# Swapping residues in a minibinder against a BMP family substrate-binding protein

The target is a BMP family ABC transporter substrate-binding protein from Micrococcales.

Target sequence: MVALLAGCTAPDTADPAPATASPAQQTPTVDPYAPVPEPGRTIEADPPAEARDLAGWVVALVVSSDDAESRSLTDAAREAAEREGALVEEFVADGGAITVESAFDDALAVEPDVVIGLGERTSDVFSYLTAQWLDQQFLIVGAQLPEPTDNVTAVIWEGATSRGSGAPADGDLDAAGTTPARVAGAIAAGLGSVADGTTGVVLNLAE

Starting binder: MDEETRDFIFRVLMHGAIGLEHPNPSMDRLLRYYYQRLARIVEENADDPDAPIYRATLQWLYDVMEERRRRQQ

A model of the two together, with the target as the first chain:
């Protein structure tokens, strides 16, 4: 019967001996069909139909400004995460004493389950700080990083790609394509992916 | 007390109360962050007329964190 608890019974002690005897050549098992996912790989996704259970998760939301448009989108993101049971702490830059970088540093001090950045205005800071915090999961919504590490998940959609392609001339998110409902769906999709262990990818949301 | 500090204390109370029900390690880190921030408020505002509120909230948060440790045994 044992199956094998057995996982634990036989150290291979044949330090193979220099078996000199040329041990039969073991062909290394390399599966050429098992790709190693590169950070930043794009996956097509849909917003989930139902909230998942993130009860007890702590989410830090980094907000690049306190204007009314940013507040509206931030409220949608917070509400989407809270709908799934997460606790959200917001870290808001004010364009003065509190910079985006200092808001990011404060978020990291919490060591939350996820640090979220909304849109292009947070992506510059995230692009160089996320690689310094490889044990921390990050979620970028409405933008993606040019050289992400495996701990950075992004959610993009038509009109919100972050790489300039299709970006408005002023570099901000396209207001027509970026609505509170879209942000809420992106948050749900992104947090779900991180919760499932699918990180380091770019989720491209359908229309 | 100013609005920012009031909002922070409200979040401490709400999230701390929720935290008694959730044994997630991330909650422990959030409560520790709150404790450290609140301790600085207490230290920096010892002469503030609202200082007793800050100290009471800090003590309550400590008690929440201790109860969480006990429940996780």
């Amino acid at each position: 019967m044992v199956a094998l608890l057995a996982g634990c019974t036989a150290p291979d002690t044949a330090d193979p001996a220099p078996a000199t005897a040329s041990p039969a050549q073991q062909t290394p098992t390399v599966d050429p069909y098992a790709p190693v996912p590169e950070p930043g790989r794009t996956i097509e996704a849909d917003p989930p139909a139902e909230a998942r259970d993130l009860a007890g998760w702590v989410v830090a939301l980094v907000v690049s400004s306190d204007d009314a448009e940013s507040r509206s989108l931030t409220d949608a993101a917070r509400e989407a995460a809270e709908r799934e049971g997460a606790l959200v702490e917001e870290f808001v830059a004010d364009g003065g004493a509190i910079t985006v970088e200092s808001a990011f540093d404060d978020a990291l001090a919490v060591e939350p389950d996820v640090v979220i950045g909304l849109g292009e205005r947070t992506s510059d800071v995230f692009s160089y700080l996320t690689a310094q915090w490889l044990d921390q999961q990050f979620l970028i919504v409405g933008a993606q990083l040019p050289e992400p590490t495996d701990n950075v998940t992004a959610v993009i959609w038509e009109g919100a790609t972050s790489r300039g392609s299709g970006a408005p001339a002023d570099g901000d998110l396209d207001a027509a394509g970026t609505t509170p409902a879209r942000v809420a769906g992106a948050i749900a999709a992104g947090l779900g992916s991180v919760a499932d262990g699918t990180t380091g990818v770019v989720l491209n949301l359908a229309e | 007390m100013d609005e920012e500090t009031r909002d922070f204390i409200f979040r401490v109370l709400m999230h701390g109360a929720i935290g008694l029900e959730h044994p997630n390690p991330s909650m422990d880190r959030l409560l520790r962050y709150y404790y450290q921030r609140l301790a600085r408020i207490v230290e920096e505002n010892a002469d503030d007329p609202d200082a007793p509120i800050y100290r009471a909230t800090l003590q309550w948060l400590y008690d929440v964190m201790e109860e969480r440790r006990r429940r996780q045994q």

Every structure and binding effect described here is a computer prediction rather than something measured at the bench.

## R11P and R37K

The binder's R11, in helix 1, forms a salt bridge with target E89, while R37 in helix 2 only grazes that glutamate. With proline and lysine in their places, predicted affinity falls sharply, and the variant cannot be placed reliably on the target. Proline removes the charge pairing and tends to disrupt helices, making it the likelier cause.

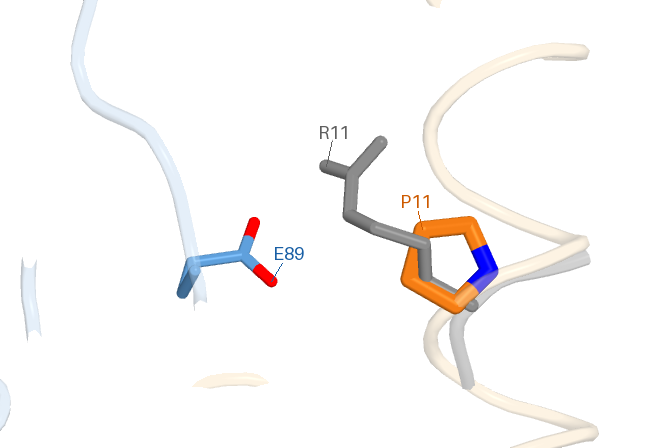
R11P near target E89, overlaid on the parent's pose, with the old side chain gray, the new one orange and target residues blue. Only one of the repeated predictions is pictured each time, with dashes for its possible hydrogen bonds; only those that persist from model to model count as bonds in the text.

## R11Y, R29M and Y33R

R11 again gives up its salt bridge to target E89. In binder helix 2, R29 rests against target V110 and E111 and hydrogen-bonds to the E111 backbone, while Y33 covers target F91 and V110. The variant is predicted to bind far worse, with no dependable binding mode. Any of the swaps could contribute: tyrosine has no positive charge, methionine cannot donate a side-chain hydrogen bond, and arginine brings charge to a hydrophobic patch.

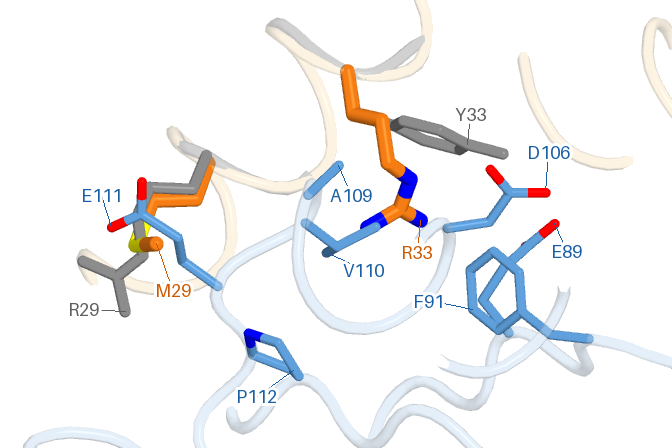
Y33R and R29M overlaid on the parent's pose, near target F91, V110 and E111.

## I18V and R29N

I18, in binder helix 1, leans on target L87, and R29 contacts target V110 and E111. Shortening both side chains gives a variant that outperforms in silico and becomes the parent sequence. V18 still reaches L87, and N29 keeps the hydrogen bond to the E111 backbone, although V110 loses contact with binder positions 29 and 30. A compact amide may make that bond at a lower cost in flexibility than arginine, but the two swaps share the credit.

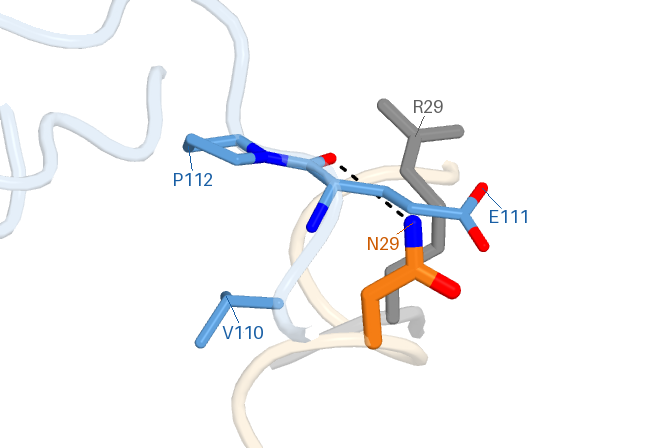
R29N beside target V110, E111 and P112.

## N24H, M27Y and Y33R

The binder's loop residue N24 hydrogen-bonds to target D113 and the backbone of G56. In helix 2, M27 touches target L87, and Y33 lies across target E89, F91 and V110. This combination is predicted to bind much worse, and its position on the target is uncertain. Y33R has now appeared in two such variants, suggesting that the patch needs a ring, though a bulky tyrosine at 27 could also crowd the interface.

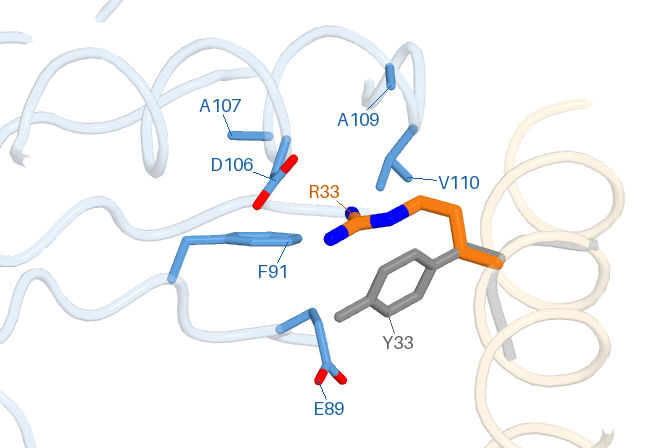
Y33R overlaid on the parent's pose, near target E89, F91 and V110.

## H15E and N24D

H15 in binder helix 1 sits against target L87, and N24 bonds to target G56 and D113. Making both acidic causes a steep drop in predicted affinity, leaving no credible complex. Aspartate has nearly the shape of asparagine but cannot donate its hydrogen bonds, and it probably repels D113. Glutamate is also an unlikely partner for leucine.

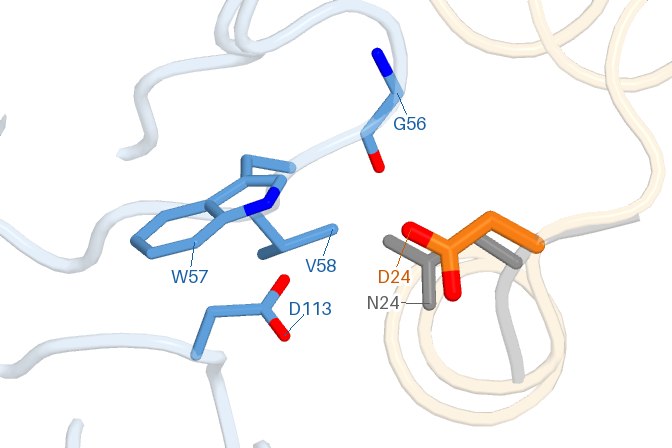
N24D overlaid on the parent's pose, near target G56, W57 and D113.

## S26D and N29I

In binder helix 2, S26 nestles against target V58 and hydrogen-bonds to target D113, while N29 bonds to the backbone of target E111. The variant underperforms heavily in silico, and no trustworthy arrangement emerges. Both swaps remove a hydrogen-bond donor, and D26 would presumably face a like charge at D113.

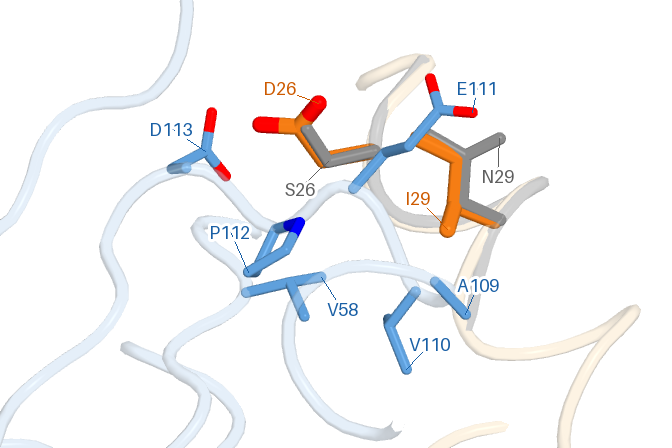
S26D and N29I overlaid on the parent's pose, near target V58, E111 and D113.

## V18E and Y33W

The binder's V18 touches target L87, and Y33 spans target E89, F91 and V110. With glutamate and tryptophan here, predicted affinity falls. E18 hardly meets L87, while W33 keeps F91 and V110 and trades E89 for target A109. Since the larger ring still covers the patch, the weakened hydrophobic contact at 18 may be the cost, although tryptophan could share the blame.

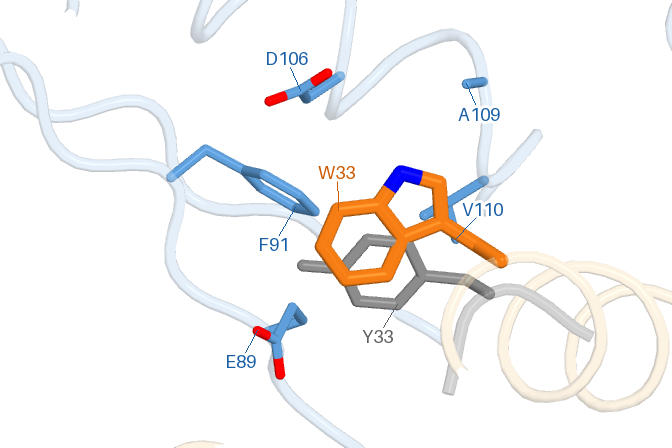
Y33W among target E89, F91, A109 and V110.

## N29E and I53L

N29 hydrogen-bonds to the backbone of target E111, whereas I53, in binder helix 3, has no consistent contact with the target. The pair is predicted to bind far worse, and the model finds no convincing placement. Glutamate likely loses the bond and adds negative charge beside E111. An effect of I53L on the binder's fold cannot be excluded.

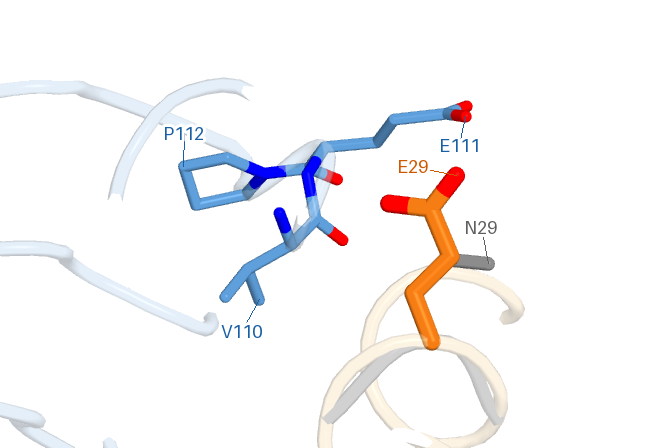
N29E overlaid on the parent's pose, near target V110, E111 and P112.

## S26L and Y33A

The binder's S26 contacts target V58 and D113, and Y33 covers target E89, F91 and V110. Predicted affinity drops greatly after these swaps, with no reliable geometry for the complex. Leucine puts bulk where a small hydroxyl made a hydrogen bond, and alanine strips away the ring. Either loss could plausibly be enough.

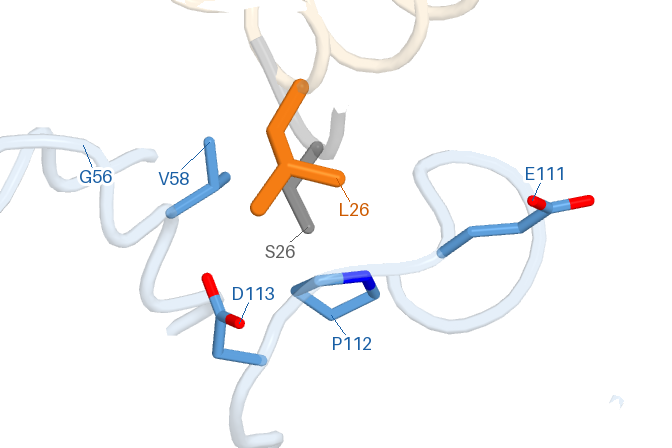
S26L near target V58, E111 and D113.

## N29I and L30D

N29 bonds to the backbone of target E111, and its helix 2 neighbor L30 lies against target V58 and L87. The variant underperforms by a wide margin in silico and has no well-defined position. Burying aspartate between hydrophobic side chains is probably costly, since it must shed water without gaining a polar partner. Isoleucine also forfeits the side-chain bond at 29.

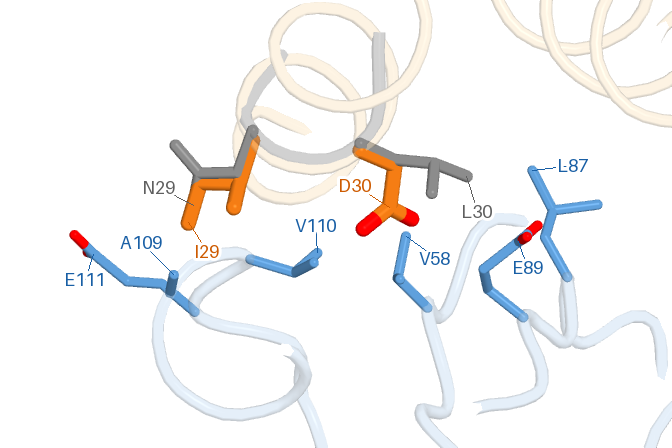
L30D and N29I overlaid on the parent's pose, near target V58, L87 and E111.

## N24L, S26L and L30I

Binder residues N24 and S26 both hydrogen-bond to target D113, N24 also bonds to target G56, and L30 touches target V58 and L87. These swaps are predicted to bind much worse, and the docking becomes unreliable. The leucines would leave D113 without either partner, which seems a larger change than the altered branching at 30.

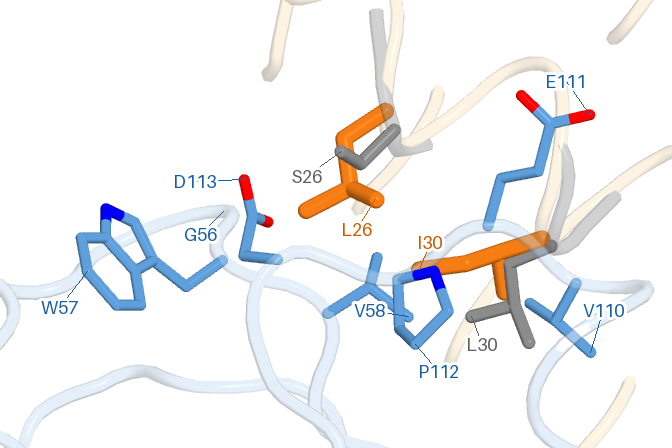
S26L and L30I overlaid on the parent's pose, near target V58, V110 and D113.

## H22N and N24H

In the binder's loop, H22 rests on target A55 and G56, while N24 bonds to target D113 and the G56 backbone. When the two exchange side chains, predicted affinity rises, and this variant becomes the parent sequence.

N22 now hydrogen-bonds to the backbone of A55. H24 gives up the G56 bond but keeps the one to D113 and lays its ring against G56 and target W57. Elsewhere, binder Y33 loses touch with target E89. The loop probably benefits from combining a new backbone bond with broader ring contact. N24H also appeared alongside M27Y and Y33R, so that earlier loss likely came from its companions or from the absence of N22.

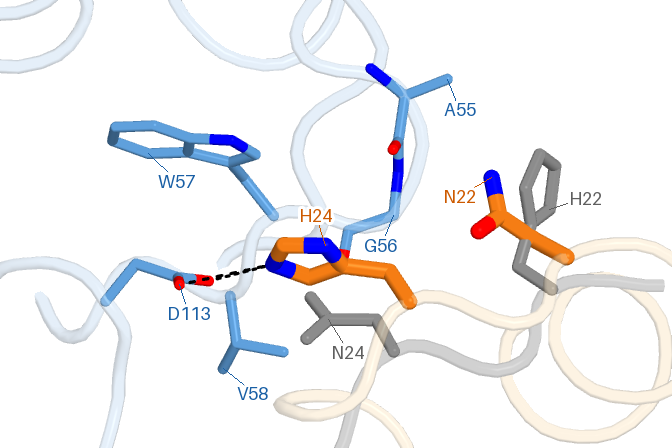
N24H and H22N beside target A55, G56, W57 and D113.

## N22R and H24D

The binder's N22 bonds to the backbone of target A55, and H24 contacts target G56, W57 and D113. Here the outcome is a large fall in predicted affinity. R22 touches A55 without the hydrogen bond, and D24 retains only G56. Binder L30 regains target V110, apparently too little to compensate. As with N24D, an acid at 24 seems ill suited to D113.

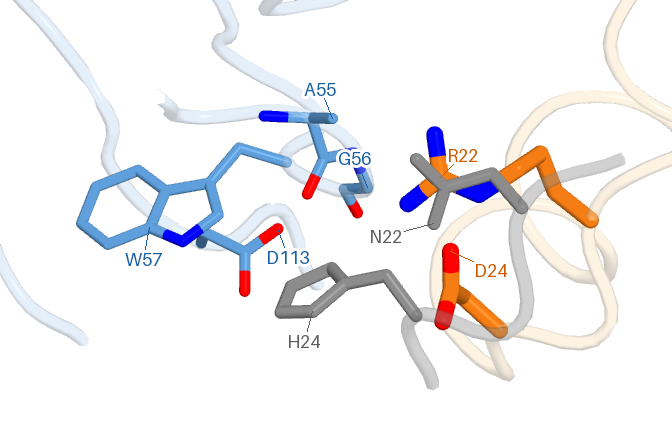
H24D and N22R beside target A55, G56, W57 and D113.

## L13I, V18I and Q36N

V18 touches target L87, while L13 in binder helix 1 and Q36 in helix 2 make no lasting target contact. Predicted affinity is essentially unchanged, so the parent sequence stays. I13 and N36 also remain off the interface, and I18 only brushes L87. The extra carbon at 18 appears to add nothing useful.

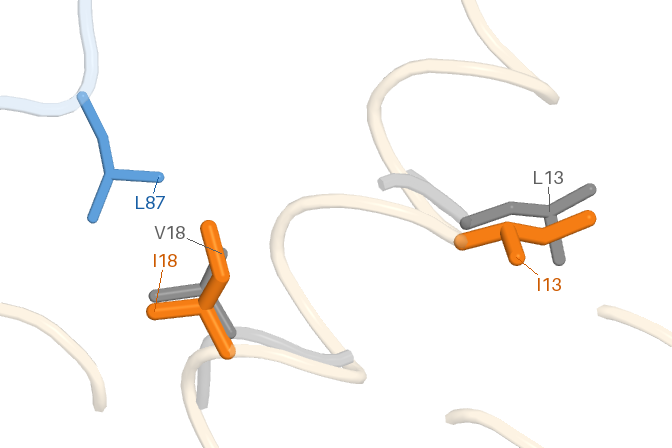
V18I and L13I, with target L87.

## L13I and V18I

The same helix 1 swaps now come without Q36N, again replacing the noncontacting L13 and the V18 that meets target L87. The variant performs on a par with the parent sequence in silico and is not kept. I18 again just skims L87. Comparing the two variants indicates that Q36N matters little. It also hints that R29N drove the earlier gain made with I18V, though the surrounding sequence now differs.

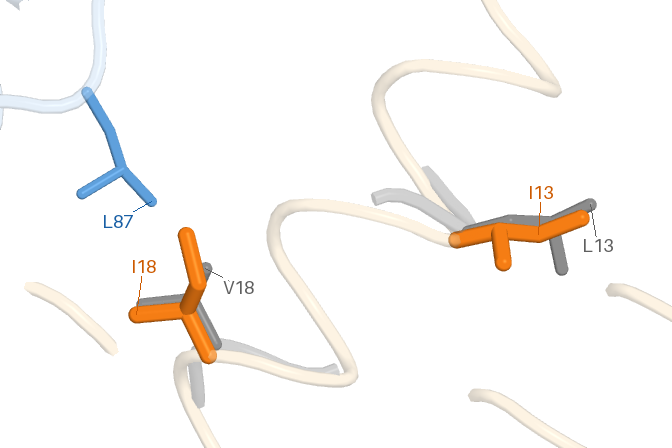
V18I and L13I near target L87.

## R11K, N22L and M27S

The binder's R11 forms a salt bridge with target E89, N22 bonds to the target's A55 backbone, and M27 touches target L87. This variant is predicted to bind far worse. K11 contacts E89 without the salt bridge, and L22 meets target G56 in place of bonding to A55. S27 and H24 both gain bonds to the G56 backbone, but H24 loses its bond to target D113. The new bonds seemingly cannot replace those lost, and keeping a positive charge at 11 does not guarantee the ion pair.

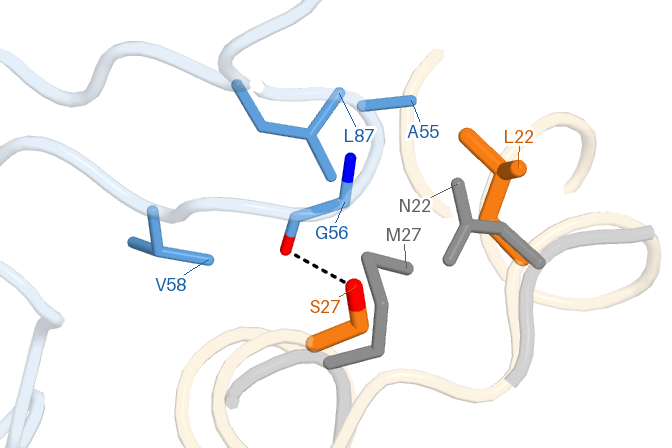
M27S and N22L near target A55, G56, V58 and L87.

## R11D and S26R

R11 pairs with target E89, and S26 contacts target V58 and D113. With aspartate and arginine in these positions, the variant underperforms severely in silico. D11 finds a salt bridge with target R78 but sits close to the like-charged E89. R26 forms a salt bridge with D113, spreads over target V58, E111 and P112, and bonds to the E111 backbone.

Meanwhile, binder H24 loses target W57 and its bond to D113, and N29 shifts its backbone bond from E111 to target V110. Repulsion at E89 and displacement of neighbors by the long arginine may both outweigh the added contacts.

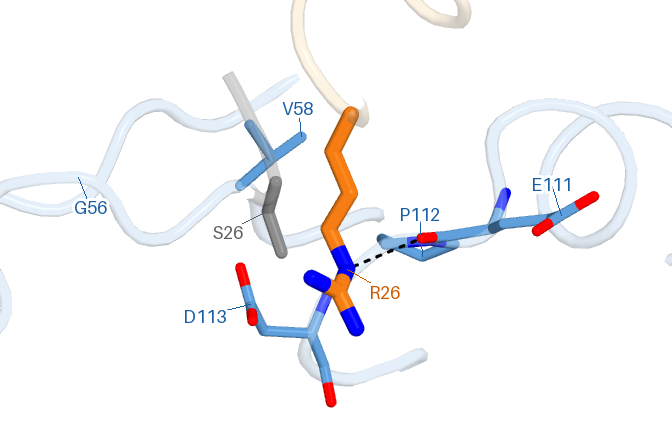
S26R among target V58, E111, P112 and D113.

## L13I, E21G and M27L

Neither L13 nor E21, both in binder helix 1, regularly contacts the target, while M27 touches target L87. The variant is predicted to bind better and replaces the parent sequence. I13 and G21 stay clear of the target, L27 rests on target G56 instead of L87, and binder H24 adds close contact with target D113.

Leucine may fit better beside the loop. Glycine may help the helix turn into that loop, and it removes a negative charge from a binder facing an acidic surface. The contacts do not settle which matters, although L13I showed no benefit in earlier variants.

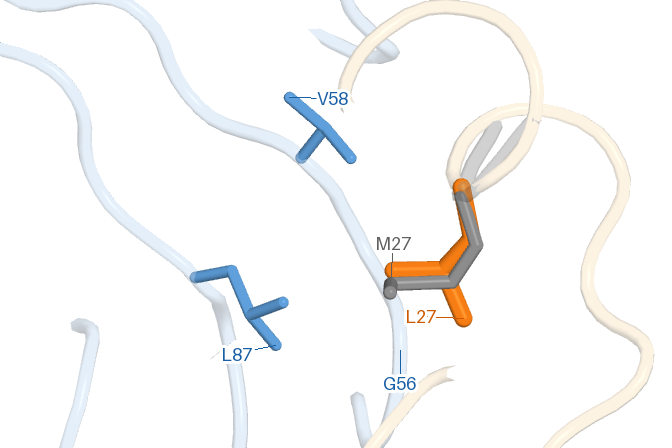
M27L near target G56, V58 and L87.

## The resulting binder

Best design overall: MDEETRDFIFRVIMHGAVGLGNPHPSLDNLLRYYYQRLARIVEENADDPDAPIYRATLQWLYDVMEERRRRQQ

It carries L13I, I18V, E21G, H22N, N24H, M27L and R29N, and is predicted to bind far better than the starting binder, with a confidently modelled interface.

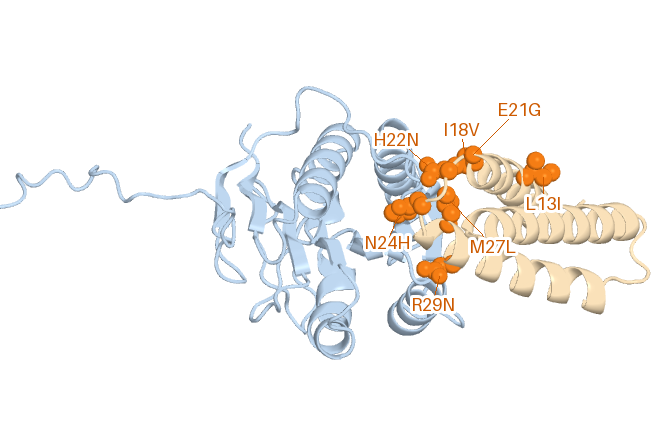
The final complex, with the target pale blue, the binder pale orange and side chains that differ from the start as orange spheres.

## What this target wants from a binder

The predictions favor hydrophobic contact with the target's strands, bordered by compact hydrogen-bond donors. Binder L30 covers target V58 and L87, H15 and a valine or isoleucine at 18 also meet L87, and L27 sits against target G56. Position 33 appears to need an aromatic ring over target F91 and V110, with tyrosine the best supported.

Around this center, the favored binder offers R11 and Y34 to target E89, H24 and a small S26 to target D113, and asparagines at 22 and 29 to the backbones of target A55 and E111. Y34 was never swapped, so its role rests on its contacts alone.

The predictions argue against acids at binder positions 11, 24, 26 and 29, where they approach the target's own acids, and against charge at 15, 18, 30 and 33, which face hydrophobic residues. They also disfavor replacing R11, enlarging S26 or trading the asparagines for hydrophobic side chains. Since every variant combines swaps, these preferences are inferences, firmest where different variants point the same way.